# Fitting a minibinder to a DUF3298 domain-containing protein

A site that mixes exposed backbone, hydrophobic side chains and charged groups poses several chemical problems at once. A binder must line up hydrogen bonds with the backbone, cover the oily surface without crowding it, and compensate any charge it removes from water. The target here, a DUF3298 domain-containing protein from Flavobacteriaceae, presented such a site to a 92-residue minibinder.

Target sequence: MEYELVISENDTVTKYSYRNLKNEERNMEFSYDKVSKQLVFVFDQFIPSNRTEYLNNEIHKSAFTNYGLKEPYDDGTGPILFNPEYGVLGIGNSYGPDFVYLPNSNLVLTKDVIAELYK

Starting binder sequence: SRRVKIYDVIRKTLEEVKEGLRKLLRRYREDLPKVEPEEREEAEKLIEQLKEVIEELEKREEEEFPEIDWLVVGLKLAKIIRGMPKPLRRPR

Folding the sequences together gives this model.
Amino acid sequence: MEYELVISENDTVTKYSYRNLKNEERNMEFSYDKVSKQLVFVFDQFIPSNRTEYLNNEIHKSAFTNYGLKEPYDDGTGPILFNPEYGVLGIGNSYGPDFVYLPNSNLVLTKDVIAELYK
Amino acid sequence: SRRVKIYDVIRKTLEEVKEGLRKLLRRYREDLPKVEPEEREEAEKLIEQLKEVIEELEKREEEEFPEIDWLVVGLKLAKIIRGMPKPLRRPR
Repeated sequence: MEYELVISENDTVTKYSYRNLKNEERNMEFSYDKVSKQLVFVFDQFIPSNRTEYLNNEIHKSAFTNYGLKEPYDDGTGPILFNPEYGVLGIGNSYGPDFVYLPNSNLVLTKDVIAELYK
Repeated sequence: SRRVKIYDVIRKTLEEVKEGLRKLLRRYREDLPKVEPEEREEAEKLIEQLKEVIEELEKREEEEFPEIDWLVVGLKLAKIIRGMPKPLRRPR
């Protein structure tokens, strides 16, 4: 599915607006607090986890950090692979498909991201 | 701004997704008495919304899995789960 990513920021927060060109119900927003290093999605707060960072120069020049819920609970969203310059790379879900965010179609990269997301 | 493509990656069958949601619904109903009385009506509304999502998925066959708008379904489920009173969102 094709999206437009609009990144906007002020001194403390960077916002990542993923806008679906055909259906606004598919729109997603993430906020990154540059001071606390917390990611926010659908009112949940996420912090870096102990999982290994993911570096793949075919995707981005710097590594993606794995994020988990600050206050974990059963069936919560996550893990999330995120980089402040790129935005979201992958999101895990407990009860549906995982999502992968790439500039172009690439089945191999998609599989790599999912493997790293849960590693 | 830049262009991005979002891909849904299937690690589960539709039946596995349905079964997971049926278990979640059952757990919420079992735990509902733990919710403070003033929050129960809101919890029941969210439980009904979860039931409706499950009912829509129950109408689907496995070959229809790619046709389902999983971004919309996933966003609805995320809002339902996060809206639940804390006793229903079991801390890990």

Nothing was measured in a laboratory: every structure and every outcome was computed.

In the starting design, the binder's first strand formed backbone hydrogen bonds with two stretches of the target, Met1 to Leu5 and Asp98 to Leu102. Its fourth helix lay across the neighbouring surface, its first helix reached target Asp74, Asp75 and Tyr95, and its tail followed target Pro72 to Asp74. Each mutant carried one binder mutation, made in the best design so far and compared with it. Only improvements were carried forward.

## The fourth helix and the loop leading into it

The Asp69→Trp mutant was predicted to bind the target far worse. Binder Asp69, in the loop just before the fourth helix, had formed a salt bridge with target Arg26. Tryptophan removed the negative charge and added a bulky ring, either of which could have been harmful. The mutant could not be placed reliably on the target, so its contacts were unknown.

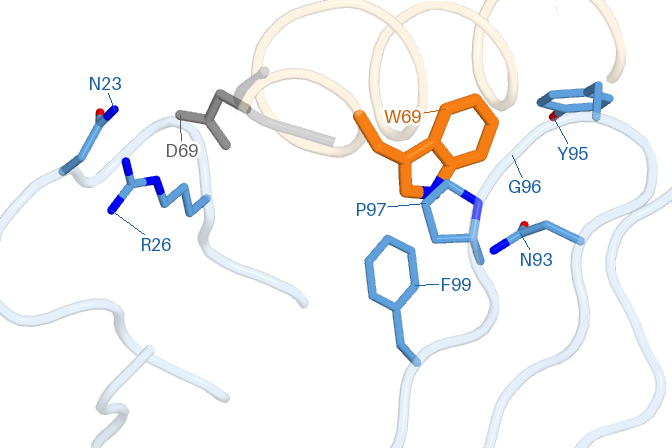
Asp69→Trp is laid onto the earlier design's pose near target Asn23, Arg26 and Pro97, with the old side chain gray, the new one orange and target residues blue. In every panel, a dashed line is a polar contact in that particular model; the discussion ignores those that don't recur across predictions.

The modelling suggested that Asp69→Pro hindered recognition of the target. Proline only grazed target Arg26 and could not replace the salt bridge. Nearby, binder Leu75 left target Arg26 and Met28 for Val42, and binder Leu71 lost target Met1. The missing charge, perhaps together with proline's restricted backbone, appeared to alter how the helix sat.

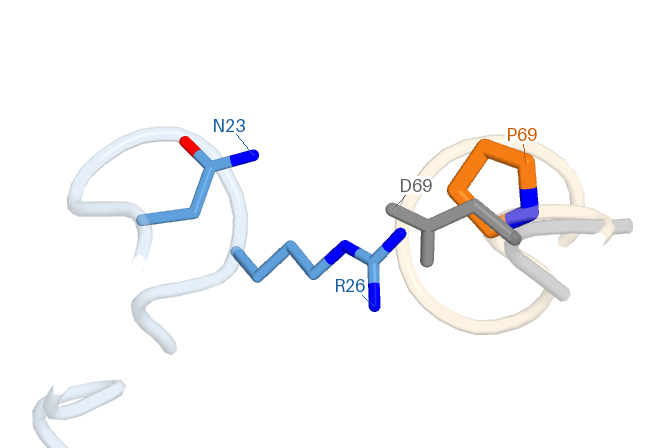
Asp69→Pro is shown beside target Asn23 and Arg26.

With Ile81→Arg in place, the binder was expected to bind about as well as before. Isoleucine, toward the far end of the fourth helix, had rested against target Asp75 and Tyr95. Arginine kept both contacts and added a hydrogen bond to the backbone of that aspartate. Its long hydrocarbon stem probably stood in for isoleucine, while the extra bond brought no evident benefit.

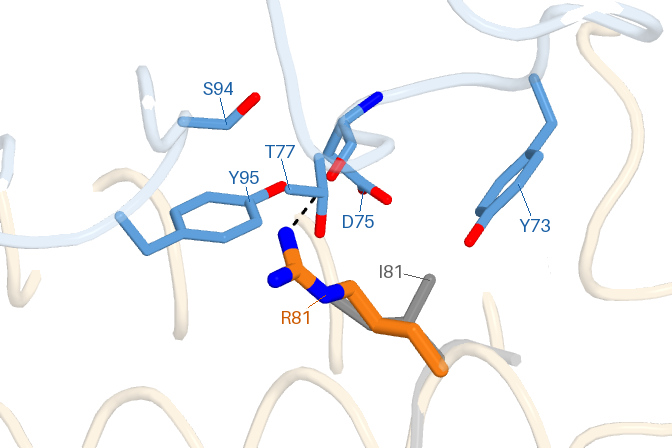
Ile81→Arg is shown with target Tyr73, Asp75 and Tyr95.

## Side chains of the first strand

The Tyr7→His mutant's predicted affinity stayed level with that of the best design so far. Binder Tyr7 had hydrogen-bonded to target Ser105 and paired its backbone with target Val100. Histidine lost the bonds to the serine but kept the backbone pairing and lay against target Leu102 and Ser105. That pairing, with some packing from a ring, may have been enough.

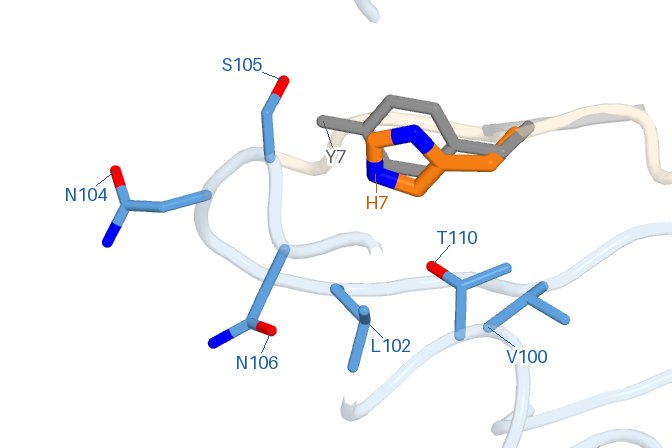
Tyr7→His is shown with target Val100, Leu102 and Ser105.

For Ile6→Leu, computed binding was on par with that of the best design so far. Both residues made a backbone hydrogen bond with target Met1 and nestled among target Tyr3, Phe99 and Tyr101; leucine also leaned on the methionine. This aromatic cluster seemed to accept either of two equally sized hydrophobic side chains, wherever they branched.

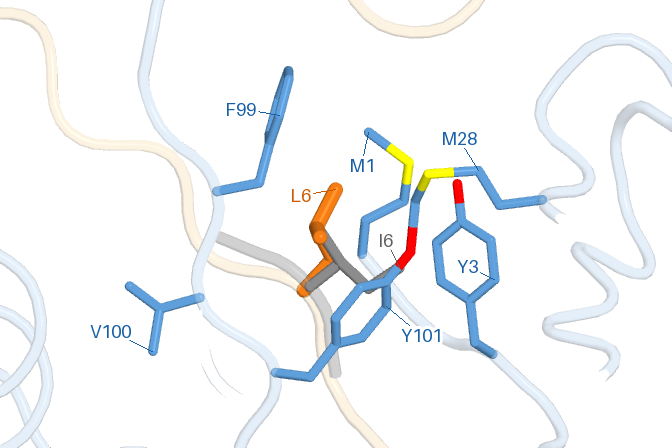
Ile6→Leu is shown among target Met1, Tyr3, Phe99 and Tyr101.

## The face of the fourth helix

The Leu71→Glu mutant was predicted to bind the target worse. Binder Leu71 had packed against target Met1, Tyr3, Arg26 and Phe99. Glutamate gained a hydrogen bond to the tyrosine and a salt bridge with the arginine, yet still sat against the methionine and phenylalanine. Stripping water from a carboxylate is costly, and in these partly oily surroundings the new bonds probably failed to repay that cost.

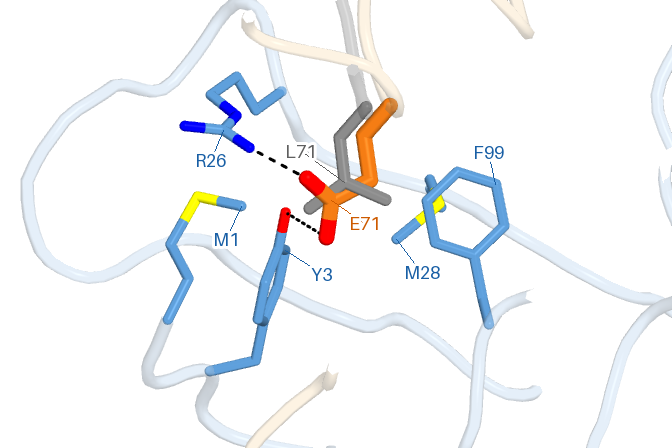
Leu71→Glu is shown with target Met1, Tyr3, Arg26 and Phe99.

The modelling suggested that Leu75→Gln left recognition of the target essentially unchanged. Binder Leu75, one turn farther along the helix, had pressed against target Arg26 and Met28, whereas glutamine only skimmed target Glu25 to Met28. Since those contacts loosened without a clear penalty, the leucine probably contributed little in this design.

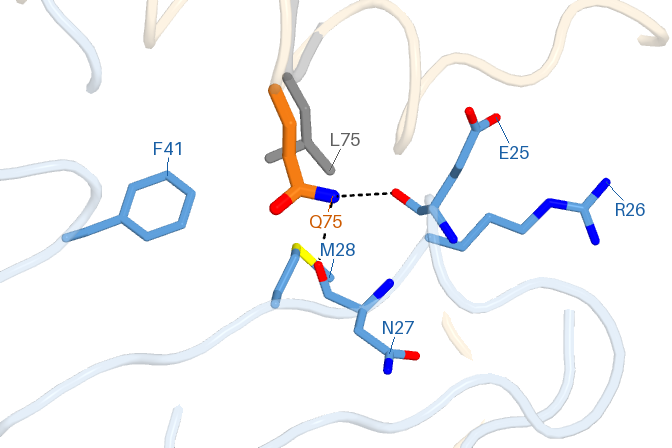
Leu75→Gln is shown beside target Glu25, Arg26, Asn27 and Met28.

With Leu77→Pro in place, the binder was expected to bind worse. Proline actually made fuller contact with target Tyr95, which leucine had only brushed. Within a helix, however, proline lacks the amide hydrogen needed for a backbone bond and tends to introduce a bend. Such distortion was a likely cause, consistent with binder Leu75 losing contact with target Arg26.

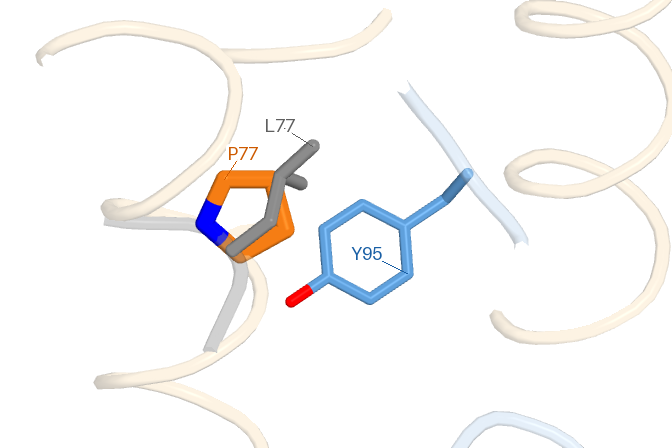
Leu77→Pro is shown next to target Tyr95.

The Leu71→Ile mutant's predicted affinity rose above that of the best design so far, and the mutation was kept. Isoleucine retained leucine's contacts with target Met1, Tyr3, Arg26 and Phe99 and added target Met28. Branching closer to the backbone may have fitted this patch more snugly, without the charge that glutamate had introduced. Distant contacts shifted too, including a new hydrogen bond from binder Arg11 to target Tyr118, so the gain may not have been wholly local.

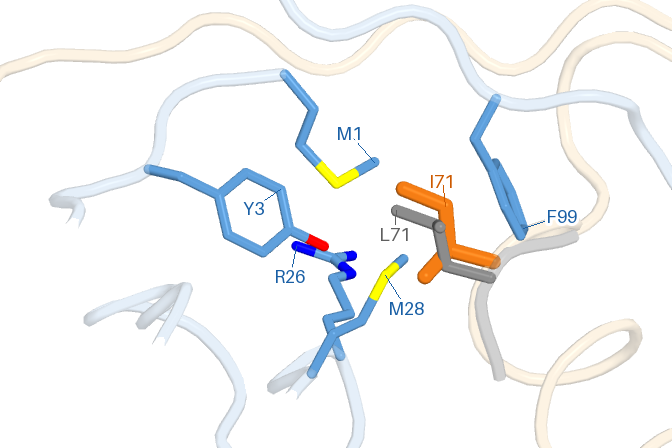
Leu71→Ile is shown among target Met1, Tyr3, Arg26, Met28 and Phe99.

## Packing near target Ile114 and Met28

For Val9→Leu, computed binding was weaker than that of the best design so far, which now carried Ile71. Binder Val9, at the end of the first strand, had paired its backbone with target Asp98 and touched target Ile114. Leucine kept the pairing but lost the side-chain contact, and binder Arg11 lost its bond to target Tyr118. Valine's compact shape and preference for strands probably suited this position better.

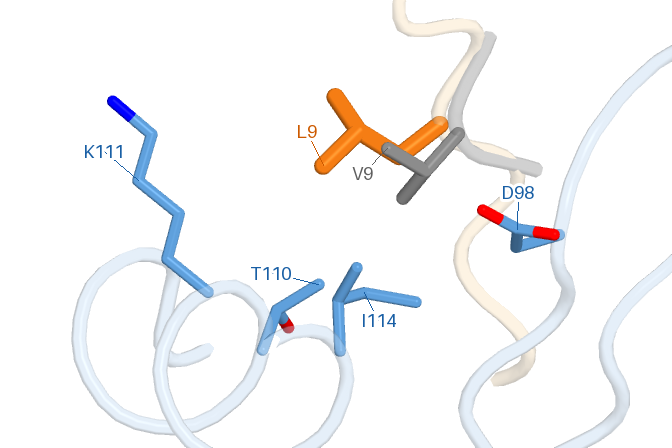
Val9→Leu is shown with target Asp98, Thr110 and Ile114.

The Ile71→Trp mutant was predicted to bind the target worse. Tryptophan stayed against target Arg26 and Met28, reached target Phe41 and hydrogen-bonded to the arginine's backbone. In exchange it gave up target Met1, Tyr3 and Phe99. The ring was apparently too large for the space isoleucine had filled, suggesting that shape mattered here as well as hydrophobicity.

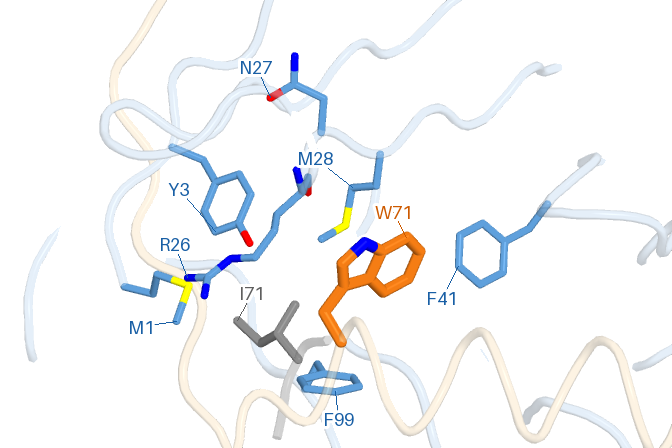
Ile71→Trp is shown with target Tyr3, Arg26, Met28, Phe41 and Phe99.

## The loop facing target Arg26

The modelling suggested that Asp69→Trp, now made alongside binder Ile71, severely hindered recognition of the target. Again the salt bridge to target Arg26 was removed, and again no dependable arrangement of the complex emerged. The improvement two residues away evidently could not compensate.

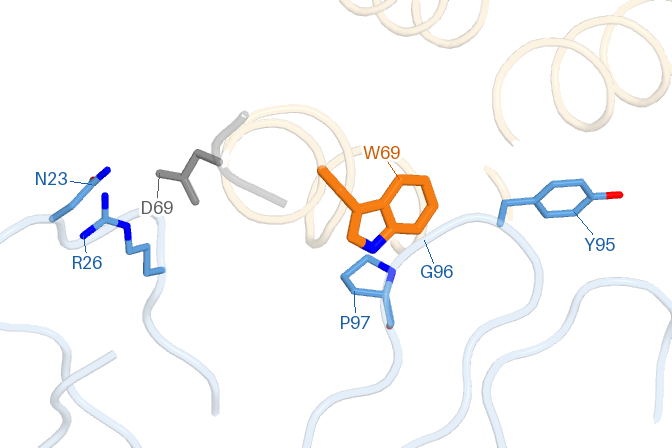
Asp69→Trp is laid onto the pose of the Ile71 design near target Asn23, Arg26 and Pro97.

With Asp69→Leu in place, the binder was expected to bind far worse. Leucine made no lasting contact with the target, and binder Ile71 lost target Tyr3. Because leucine is much nearer to aspartate in size and shape, bulk alone was an unlikely explanation for the losses at this position. All three replacements lacked a carboxylate, pointing to the salt bridge with target Arg26 as the common factor.

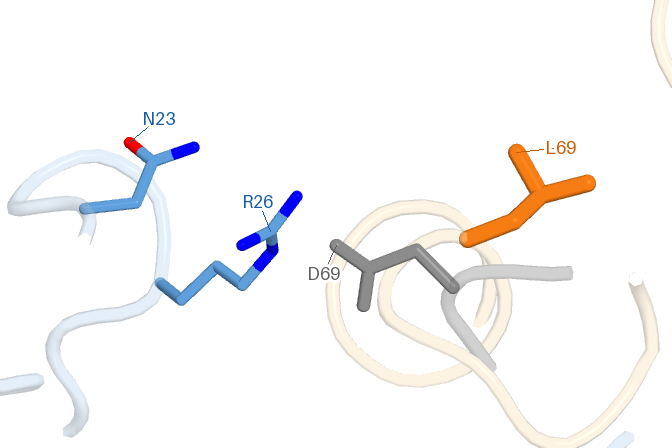
Asp69→Leu is shown beside target Asn23 and Arg26.

## The first strand, the first helix and the loop between them

The Lys5→Tyr mutant's predicted affinity climbed above that of the best design so far, and the mutation was kept. Binder Lys5, in the first strand, had formed a salt bridge with target Glu2 and a hydrogen bond with target Ser105. Tyrosine gave up both bonds but packed against target Met1, Glu2, Asn104 and Ser105 and hydrogen-bonded to the methionine's backbone. Backbone pairing with target Leu102 survived. Broad coverage by a ring may have been worth more than lysine's flexible charge pair.

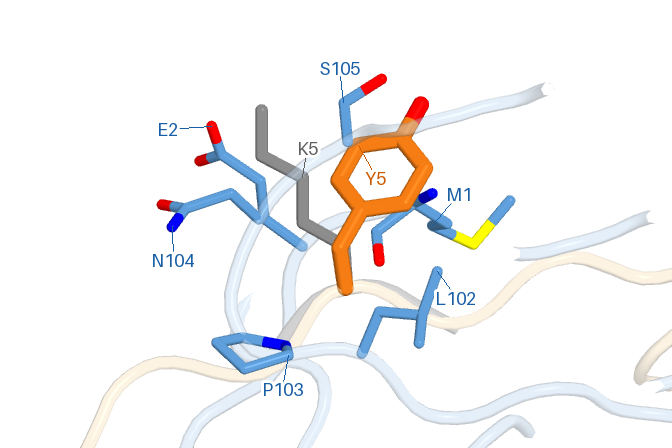
Lys5→Tyr is shown with target Met1, Glu2, Asn104 and Ser105.

For Leu24→Glu, computed binding was weaker than that of the best design so far. Binder Leu24, in the first helix, had rested on target Tyr95. Glutamate left that ring and lay against target Asp75, bringing two negative charges together. Repulsion and lost hydrophobic packing probably both contributed.

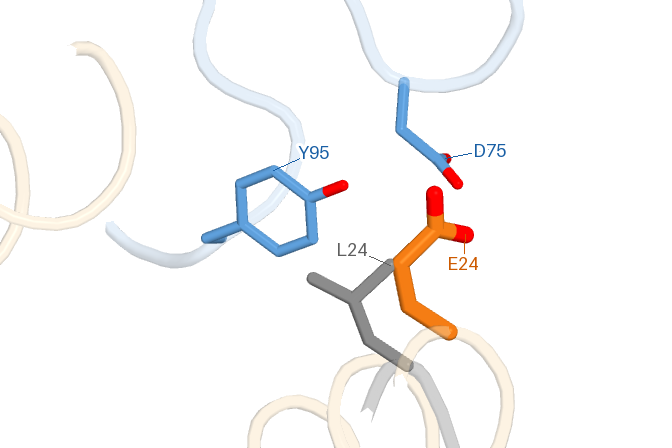
Leu24→Glu is shown with target Asp75 and Tyr95.

The Ile10→Pro mutant was predicted to bind the target better and became the best design so far. Direct contact did not explain this, since isoleucine had packed against target Pro97 and the new proline scarcely reached it. The position lay in a loop just after the first strand, where proline's rigidity may have steadied a useful conformation. In keeping with that idea, neighbouring binder Arg11 gained a hydrogen bond to the backbone of target Asn93.

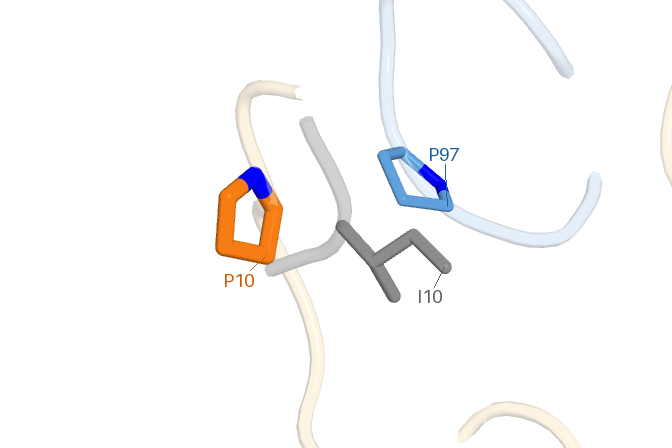
Ile10→Pro is shown next to target Pro97.

## The fourth helix opposite target Phe41

The modelling suggested that Gly74→Phe enhanced recognition of the target, and the mutation was kept. Binder Gly74, lacking a side chain, had made no persistent contact. Phenylalanine reached target Phe41, Thr77, Ile91, Asn93 and Phe99, apparently filling a vacant, largely hydrophobic hollow. Replacing flexible glycine may also have stabilized the helix.

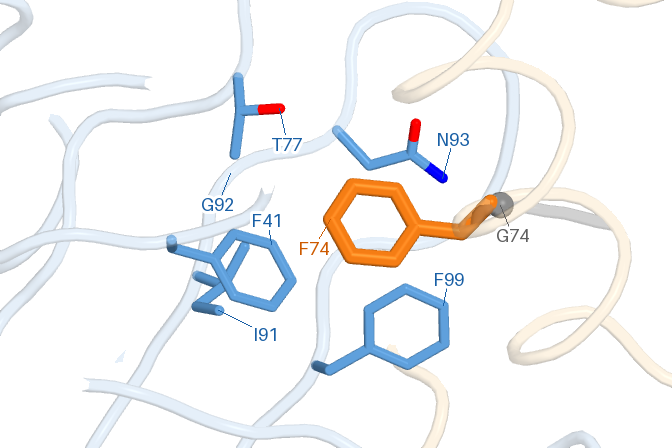
Gly74→Phe is shown among target Phe41, Thr77, Ile91, Asn93 and Phe99.

With Ala78→Leu in place, the binder was expected to bind about the same, so alanine stayed. It had only lightly touched target Val42 and Thr77, whereas leucine packed against both and against target Phe41. Binder Leu75 meanwhile lost its own contact with that phenylalanine, so the larger side chain may simply have redistributed the packing.

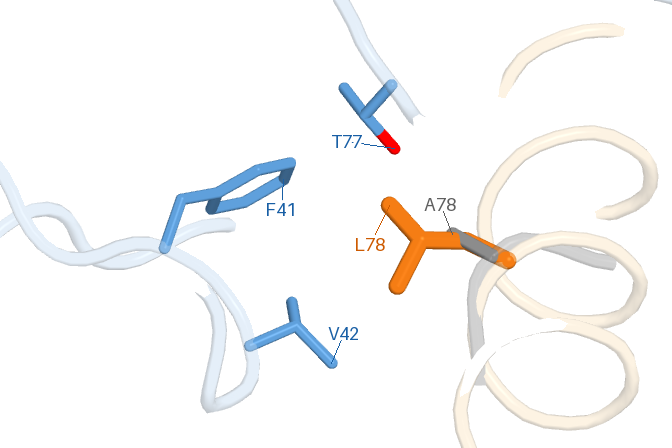
Ala78→Leu is shown with target Phe41, Val42 and Thr77.

## The interface as a whole

The best design overall combined Lys5→Tyr, Ile10→Pro, Leu71→Ile and Gly74→Phe. It was predicted to bind far better than the starting design, and its interface was modelled with confidence.

Final binder sequence: SRRVYIYDVPRKTLEEVKEGLRKLLRRYREDLPKVEPEEREEAEKLIEQLKEVIEELEKREEEEFPEIDWIVVFLKLAKIIRGMPKPLRRPR

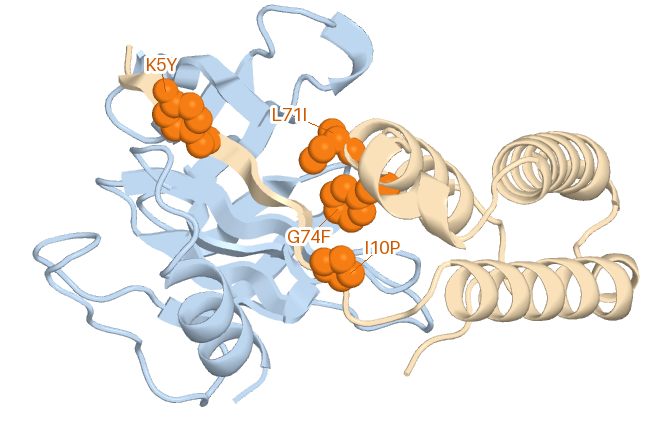
The whole final complex is shown with the target pale blue, the binder pale orange and the side chains that differ from the start as orange spheres.

Along the binder's first strand, the predictions favored continuous backbone pairing with the target, supported by well-fitted side chains. That meant tyrosine over lysine at position 5, isoleucine or leucine at 6, tyrosine or histidine at 7, and valine over leucine at 9, followed by proline in the loop at 10. In the first helix, they favored hydrophobic leucine at 24 against target Tyr95.

Around the fourth helix, they favored aspartate at binder position 69, the most sensitive position tested, paired with target Arg26. They also favored isoleucine at 71 against target Met28 and Phe99, and phenylalanine at 74 reaching target Phe41 and Ile91. Binder positions 75, 78 and 81 each tolerated the one alternative tried. The changes to avoid, by these predictions, were removing the carboxylate at 69, putting a negative charge or a very large ring at 71, placing an acid at 24 beside target Asp75, and introducing proline within the helix at 77.